Interviewer: The target is prephenate dehydrogenase from Streptomyces, possibly just one domain of it: MTPTVLQHVTVIGCGLTGTSIALALRRAGAQVALSDLDPQAVTRARALGAGTELLPDTPPADLVVIATAPGAVVDALYEAQAHGRGRAYTDVARGKQEIWAEARLRGCDLWGYLPGYPLPPGPAGARTKPSADRFAGRPWFLCPYPLVEPEALDAVGHLIAACGALRVDSTPADVDHIAS

The starting binder is a nanobody, numbered sequentially along its chain: EVQLLESGGGEVQPGGSLRLSCAASGFTFSKVYMSWYRQAPGKQREWVSTINPEGSIIYAESVKGRFTISRDNAKNTLYLQMSSLRAEDTAVYYCAAILFSYTSDGSGALEVDEYWGQGTLVTVKP

In silico complex, binder last:
């Protein structure tokens, strides 16, 4: 069966990682809505062609990508789910064990949520500007909950493909070691 | 000791073909992510293609349909067959490997190591 292409994606967090992901999604043909607590971060990402501002009446996305700092992930996930922002959710932060534990305690919908961590560029590839190729050719770790909805897994699979990365299933503990 | 040695670079006319090789040693070749990257003069290093341990392959959009990555696990060799070459393909091409291992220090923590070759120059003449 041919996987469904992502048409609408919301990216929360417009730093280096989030903007790079948004650029990759735009290159792949997705419409991207952008959100950040800092309005200047959204402005910079828009100027690079990464997407448009997320509005209160923006329709639900096929996928919400949370690219905030690790300490903000669960708040962003909870708020996005409470507002029905997407059909599936992922994050890209380090600190997977703490994020998962907090998401459970807050009562987030874990069935539609797939924790992730794209391996950042090594020193030879380190960059200060967003790029659609930031994660190209690199492992993208996923920590799938055993009962995660197949639609969520499929949506995140398309995200990884748009970024030119390769899916690696792992555990939160292993990812935290790599990310430390 | 991990070693990656690229070869097969050279000069070619536009529309021509070259086949690059990367001889690998010092690790279990069939269990690593192998990639080609390239760096044109004055540009940042750019990803070209990756083949994973299971044989799944991905390409940068700029080379799709023109380049083919492959590997021969029996010879511990990665290949890049390049065709329909253009001036913008002129670059030093690098072989890279991403290796996963567990530490032996009692924690069993997962480690990720990257290795790079020295590169081979491809020049597409005007």
């Amino acid at each position: 069966m041919t996987p469904t292409v992502l048409q609408h994606v919301t990216v929360i967090g417009c730093g280096l990682t989030g903007t790079s992901i948004a650029l990759a999604l735009r290159r792949a043909g997705a419409q991207v809505a952008l959100s950040d607590l800092d309005p200047q971060a959204v402005t910079r990402a828009r100027a690079l062609g990464a997407g448009t501002e997320l509005l209160p009446d923006t329709p639900p996305a096929d996928l919400v990508v949370i690219a905030t700092a690790p300490g903000a992930v669960v708040d962003a996930l909870y708020e996005a789910q409470a507002h029905g922002r997407g059909r599936a959710y992922t994050d890209v932060a380090r600190g997977k064990q703490e994020i998962w534990a907090e998401a459970r305690l807050r009562g987030c919908d874990l069935w539609g949520y797939l924790p992730g961590y794209p391996l950042p560029p090594g020193p030879a590839g380190a960059r200060t500007k967003p790029s659609a190729d930031r994660f190209a050719g690199r492992p993208w770790f996923l920590c799938p909950y055993p009962l995660v909805e197949p639609e969520a897994l499929d949506a995140v699979g398309h995200l990884i493909a748009a970024c030119g990365a390769l899916r690696v299933d792992s555990t939160p503990a292993d990812v935290d070691h790599i990310a430390s | 000791e991990v070693q990656l040695l690229e070869s097969g670079g050279g000069e070619v006319q536009p529309g021509g073909s070259l086949r690059l090789s990367c001889a690998a040693s010092g690790f279990t070749f069939s269990k690593v992510y192998m990639s080609w990257y390239r760096q044109a003069p004055g540009k940042q290093r750019e990803w070209v293609s990756t083949i994973n341990p299971e044989g799944s392959i991905i390409y940068a959009e700029s080379v799709k349909g023109r380049f083919t990555i492959s590997r021969d696990n029996a010879k511990n060799t990665l290949y890049l067959q390049m065709s329909s070459l253009r001036a913008e393909d002129t670059a030093v091409y690098y072989c890279a490997a991403i290796l996963f291992s567990y530490t032996s220090d009692g924690s069993g923590a997962l480690e990720v190591d990257e290795y790079w070759g020295q590169g081979t120059l491809v020049t597409v003449k005007p």

Where do they meet?

Designer: Every structure and binding outcome here is a computational prediction, not a measured result. The binder's CDR3 loop covers the target's hydrophobic L119, P139, F141 and I178 and reaches its polar R138, D174 and H177. CDR1 and CDR2 gather around target L166, while the framework meets target R127, A136 and G137. Each variant is compared with the parent sequence, meaning the best design so far.

Interviewer: What happens with F100M and L110F, both in CDR3?

Designer: The pair is expected to hurt. In the parent sequence, F100 rests on target P139 and F141, and L110 on target D174 and I178. The variant cannot be placed reliably, so I can't say whether the flexible methionine or the bulkier phenylalanine is responsible.

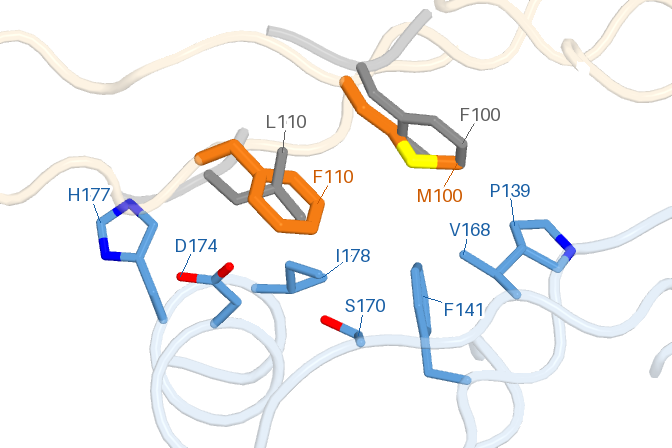
F100M and L110F near target P139, F141, D174 and I178, with old side chains gray, new ones orange and target residues blue. Each close-up shows one of several predicted models, with close polar atoms joined by dashes; some don't hold up in repeat predictions, and the text doesn't count them.

Interviewer: And V112A, further along that loop?

Designer: It comes out behind in the prediction. V112 sits against target L119 and I178, and alanine offers less hydrophobic surface. That may matter in this sequence, but there is no dependable structure to confirm it.

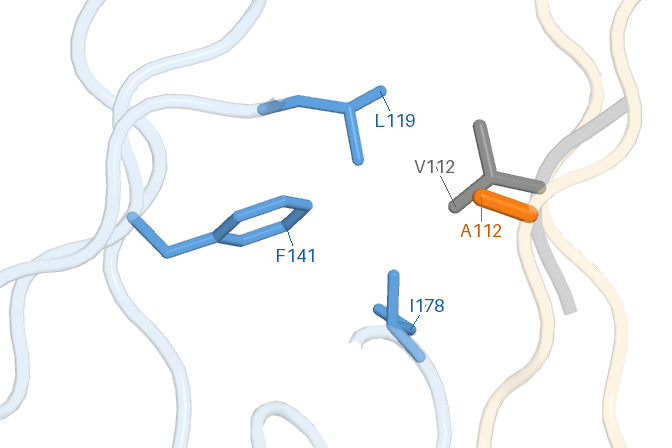
V112A beside target L119, F141 and I178.

Interviewer: What about N52M in CDR2?

Designer: By the model, that variant is less likely to bind. N52 only grazes target L166. Methionine might seem a natural partner for leucine, but the binder's position becomes uncertain, and no new packing can be identified.

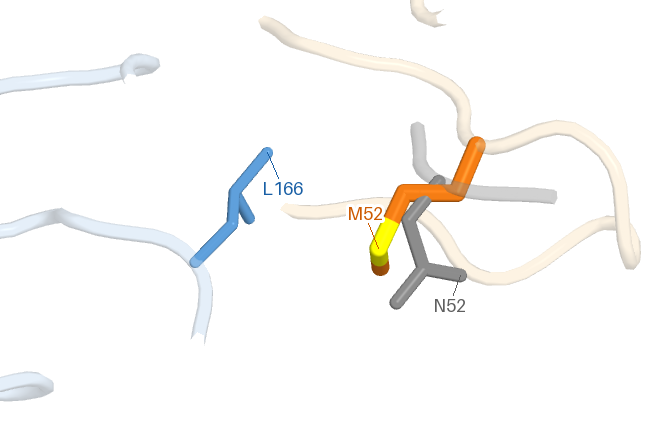
N52M next to target L166.

Interviewer: How does F100L fare in CDR3?

Designer: It is predicted to stabilize the complex, and it enters the parent sequence. Phenylalanine touches target P139 and F141, whereas leucine keeps only F141, and binder I98 gains contact with target R138. Perhaps the smaller side chain lets the loop settle differently while staying hydrophobic.

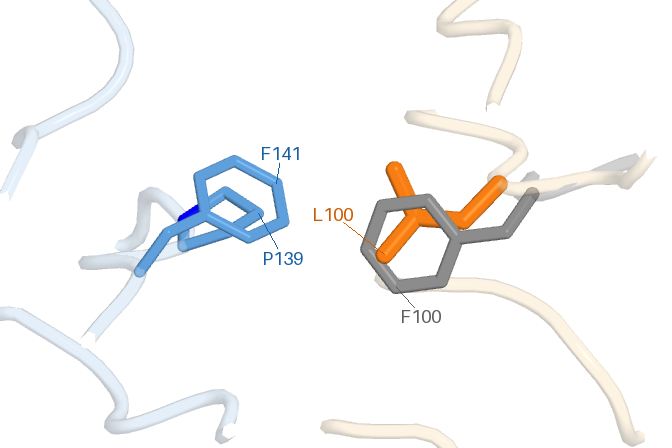
F100L with target P139 and F141.

Interviewer: What of T50Y with N52F, in CDR2?

Designer: They come out far behind in the prediction. T50 hydrogen-bonds to the backbone of target G137 and lies against G137 and L166, while N52 just brushes L166. Aromatic rings may crowd this close approach, though the model finds no convincing arrangement to inspect.

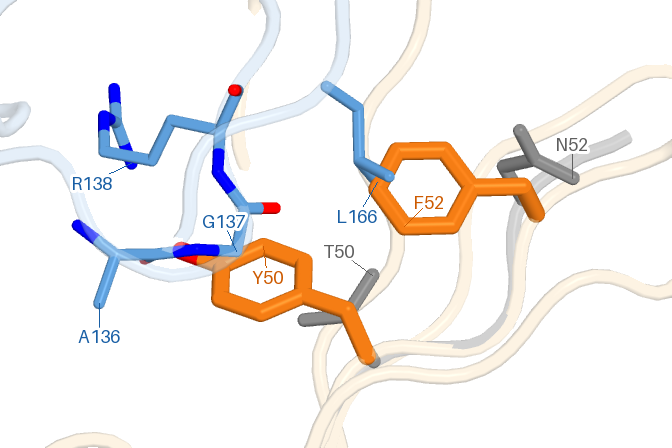
T50Y and N52F laid onto the parent sequence's pose, near target A136, G137, R138 and L166.

Interviewer: And I98Y in CDR3?

Designer: That is expected to hurt badly. I98 nestles among target L119, R138 and P139. The variant has no trustworthy placement, so I can only infer that a long ring with a polar tip fits poorly where a compact aliphatic side chain sits.

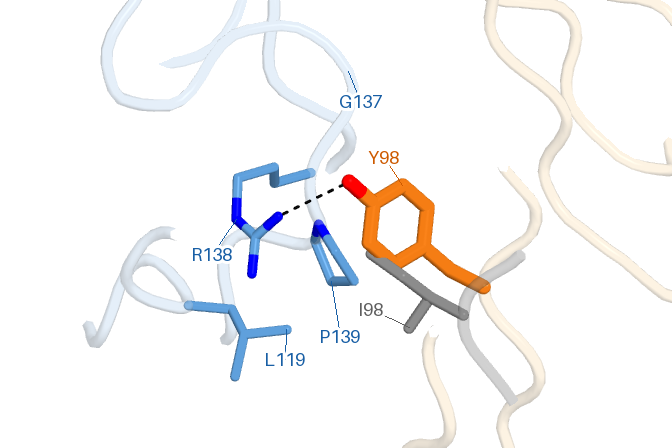
I98Y among target L119, R138 and P139.

Interviewer: What does E114D do, near the end of CDR3?

Designer: The model makes it much less likely to bind. E114 forms a salt bridge with target R138. Aspartate keeps the charge but is one carbon shorter, so reach or geometry is the likely issue, although the variant's binding mode is unresolved.

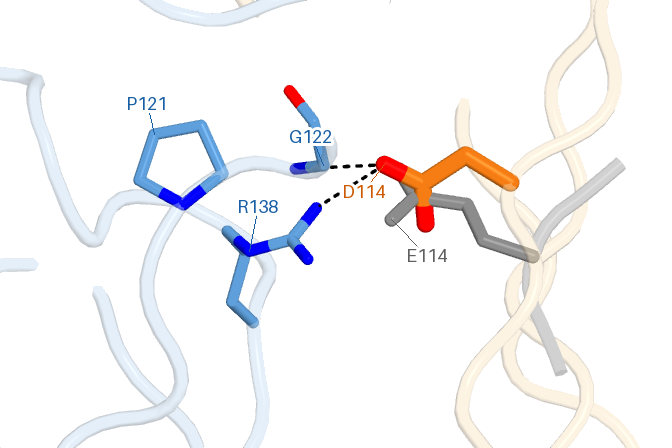
E114D near target P121, G122 and R138.

Interviewer: How about Y33F in CDR1 with A109R in CDR3?

Designer: This variant comes out ahead in the prediction, and both replacements carry forward. F33 keeps tyrosine's contacts with target P139 and L166 and adds V168, plausibly because a ring without a hydroxyl suits that nonpolar patch. R109 leans on target H177, as alanine does.

Elsewhere, binder E111 gains a hydrogen bond to H177, and the backbone of binder R45 gains one to target R127, while binder L100 leaves target F141. Neither replacement can be credited separately.

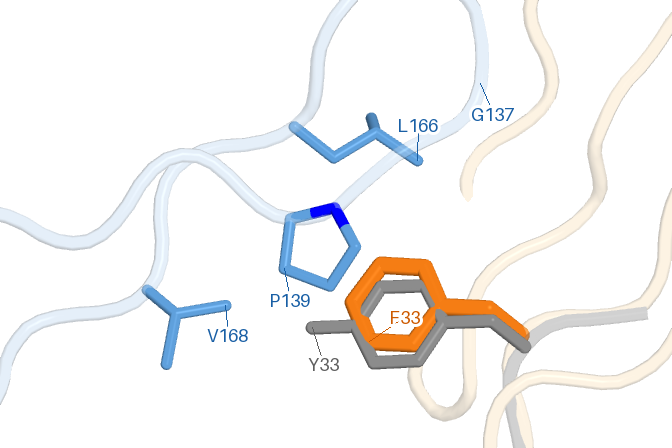
Y33F facing target P139, L166 and V168.

Interviewer: And N52S in CDR2 with L100I in CDR3?

Designer: Together they are predicted to destabilize the complex. Serine, like asparagine, hardly reaches target L166. Isoleucine touches target P139, F141 and V168, where leucine now meets only V168, but binder E111 loses its hydrogen bond to target H177. Wider contact at one position need not mean a better fit overall.

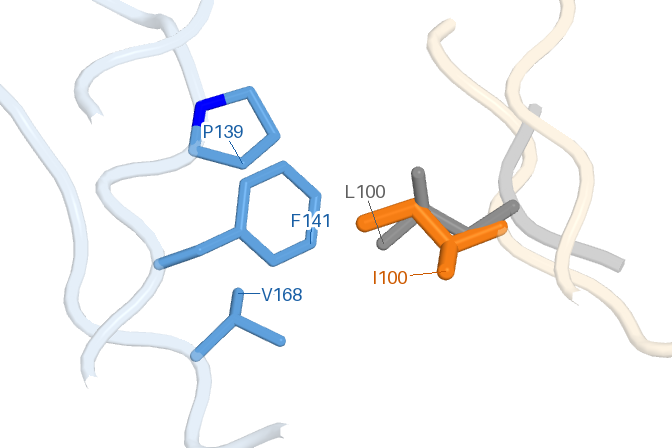
L100I beside target P139, F141 and V168.

Interviewer: What happens with T50V in CDR2 and R109Y in CDR3?

Designer: The prediction puts them far behind. V50 still meets target G137 and L166, and Y109 still meets H177, but the binder shifts. Its Q44, I98 and L100 lose their packing against target R127, L119 and V168, respectively. Removing threonine's hydroxyl or exchanging a positive charge for a ring could each contribute.

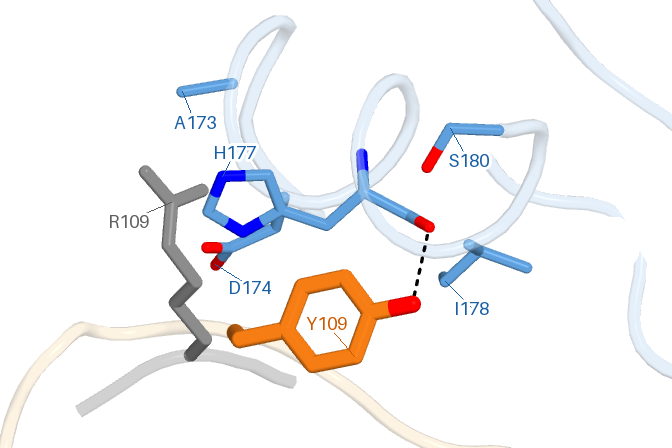
R109Y near target D174, H177 and I178.

Interviewer: And S56E in CDR2 with R109K in CDR3?

Designer: They are expected to help, and both join the parent sequence. S56 has no consistent partner, whereas the longer glutamate reaches target L166, presumably with its carbon stem. Lysine preserves the positive charge and the contact with target H177. Binder T50 also regains its hydrogen bond to the target's G137 backbone, and L100 returns to target F141. The benefit could come from either replacement or both.

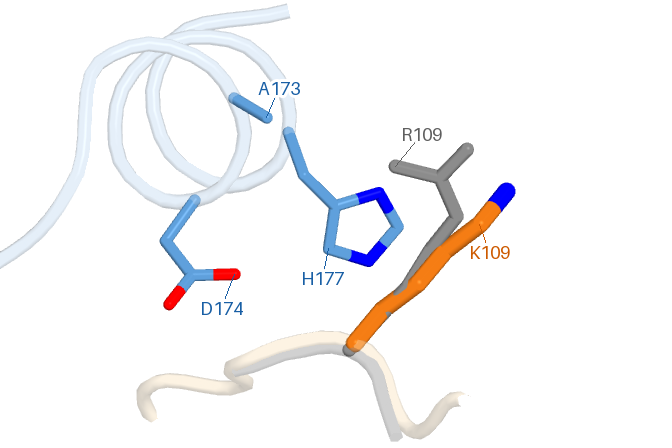
R109K alongside target A173, D174 and H177.

Interviewer: What does E114D do in this parent sequence?

Designer: It is expected to hurt here too, though less severely. Aspartate keeps the salt bridge to target R138, and binder I98 even gains contact with that arginine. The contacts don't explain the result, but the predictions prefer glutamate in both backgrounds.

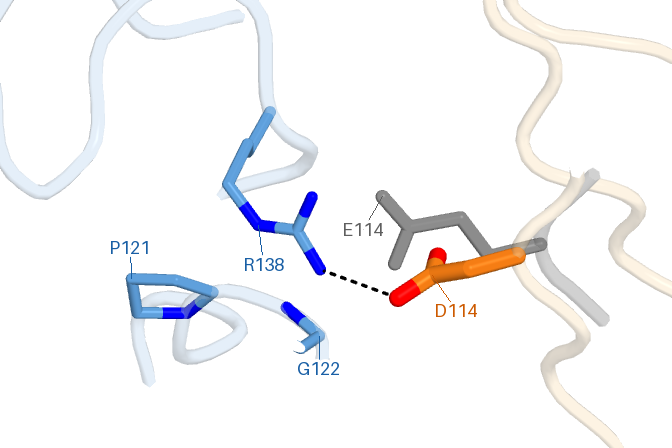
E114D with target R138, P121 and G122.

Interviewer: What about I98D in CDR3?

Designer: It is predicted to destabilize the complex greatly. Aspartate trades isoleucine's packing on target L119 and P139 for a salt bridge with R138. Binder Q44 loses its hydrogen bond to target R127, and binder T50 and E56 come away from target L166. A new ion pair apparently cannot repay the cost of putting a charge into hydrophobic surroundings.

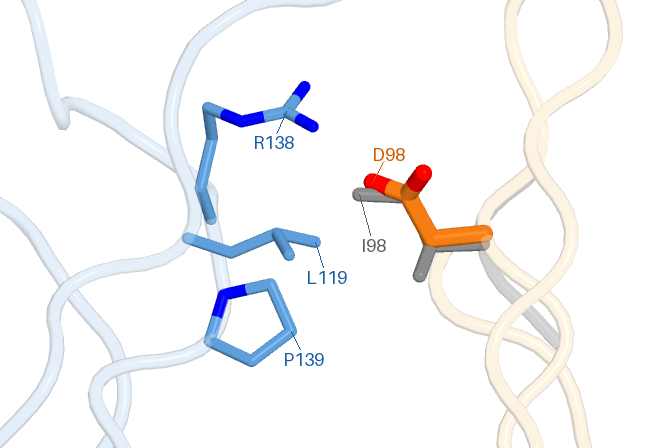
I98D amid target L119, R138 and P139.

Interviewer: And I58N in CDR2 with Y102D in CDR3?

Designer: That variant is far less likely to bind, by the model. I58 rests on target L166, while asparagine merely skims A161, G164 and A165. Y102 hydrogen-bonds to target D174, while aspartate finds no lasting contact and may be repelled by the like charge. Binder W116 picks up target A124, but E56 loses L166. Either replacement could account for the drop.

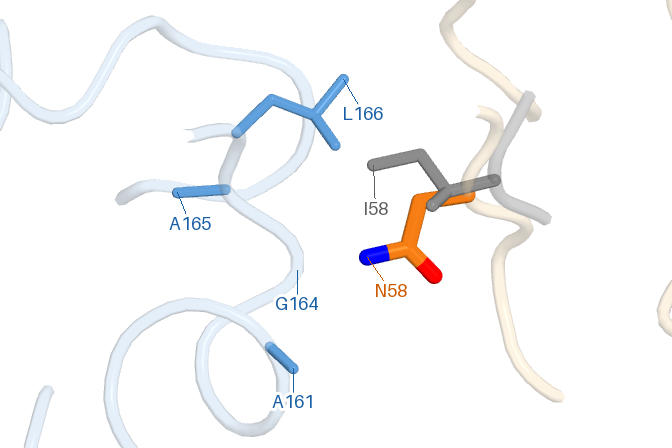
I58N near target A161, G164, A165 and L166.

Interviewer: How do Y102F and V112I fare, both in CDR3?

Designer: They are expected to hurt a great deal. F102 still lies against target D174 but lacks the hydroxyl for the hydrogen bond. I112 keeps target L119 and I178 and adds F141. I suspect the missing bond, although extra bulk at 112 could also strain the loop.

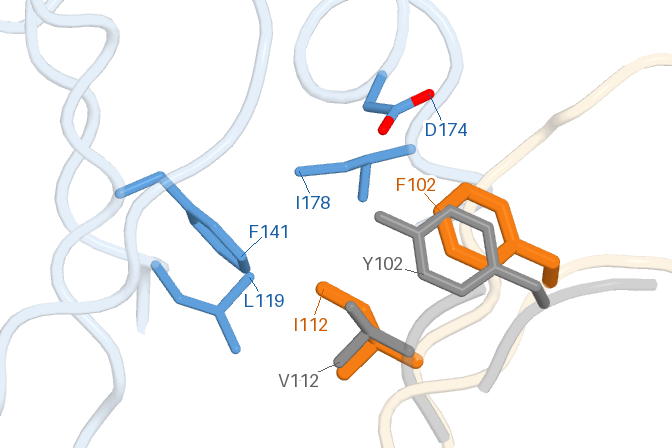
Y102F and V112I with target L119, F141, D174 and I178.

Interviewer: What about V32A in CDR1 with V112A in CDR3?

Designer: The pair comes out ahead in the prediction, and both are kept. Neither valine nor alanine at 32 steadily touches the target, and A112 retains target L119 while giving up I178, so the contacts offer no explanation. Since V112A alone falls behind in the starting sequence, its effect may depend on V32A or the other retained replacements, or V32A may outweigh its cost.

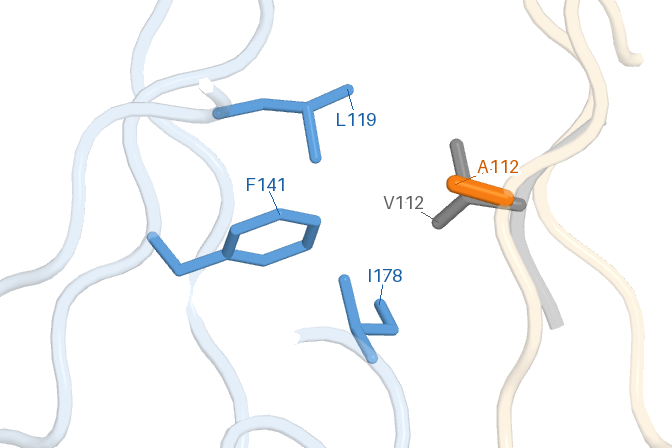
V112A near target L119, F141 and I178.

Interviewer: Which design is best overall?

Designer: That one, which the prediction puts far ahead of the start, with a confidently modelled interface. It carries V32A, Y33F, S56E, F100L, A109K and V112A: EVQLLESGGGEVQPGGSLRLSCAASGFTFSKAFMSWYRQAPGKQREWVSTINPEGEIIYAESVKGRFTISRDNAKNTLYLQMSSLRAEDTAVYYCAAILLSYTSDGSGKLEADEYWGQGTLVTVKP

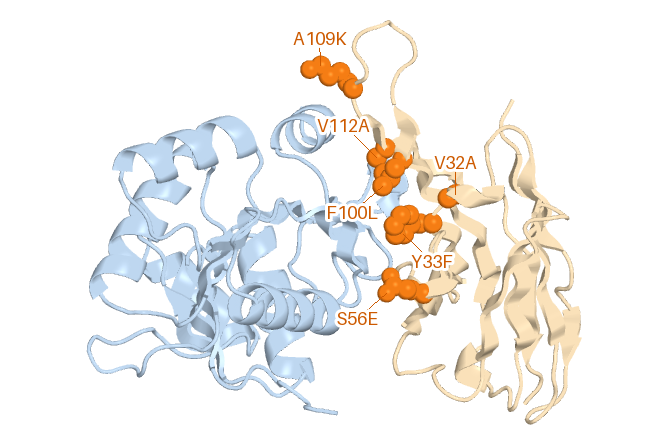
The whole final complex, with the target pale blue, the binder pale orange and side chains that differ from the start as orange spheres.

Interviewer: So what does this target want from a binder?

Designer: The predictions favor well-fitted hydrophobic side chains over the target's L119, P139, F141, L166 and V168. On the binder, that means isoleucine at 98 and leucine at 100, both supported by single replacements, along with phenylalanine at 33, isoleucine at 58 and, in this background, alanine at 112. Binder L110 covers target D174 and I178.

Around that patch, they favor specific polar partners: glutamate at 114 for target R138, tyrosine at 102 for D174 and threonine at 50 for the G137 backbone, with lysine at 109 against H177. In the framework, Q44 and R45 hold target R127, and W47 covers A136 and G137.

They disfavor tyrosine or aspartate at 98, a shorter acid at 114 and methionine at 52. With less certainty, because those replacements come in pairs, they also argue against aromatic rings at 50 and 52, a polar residue at 58, and removing the hydroxyl at 50 or 102.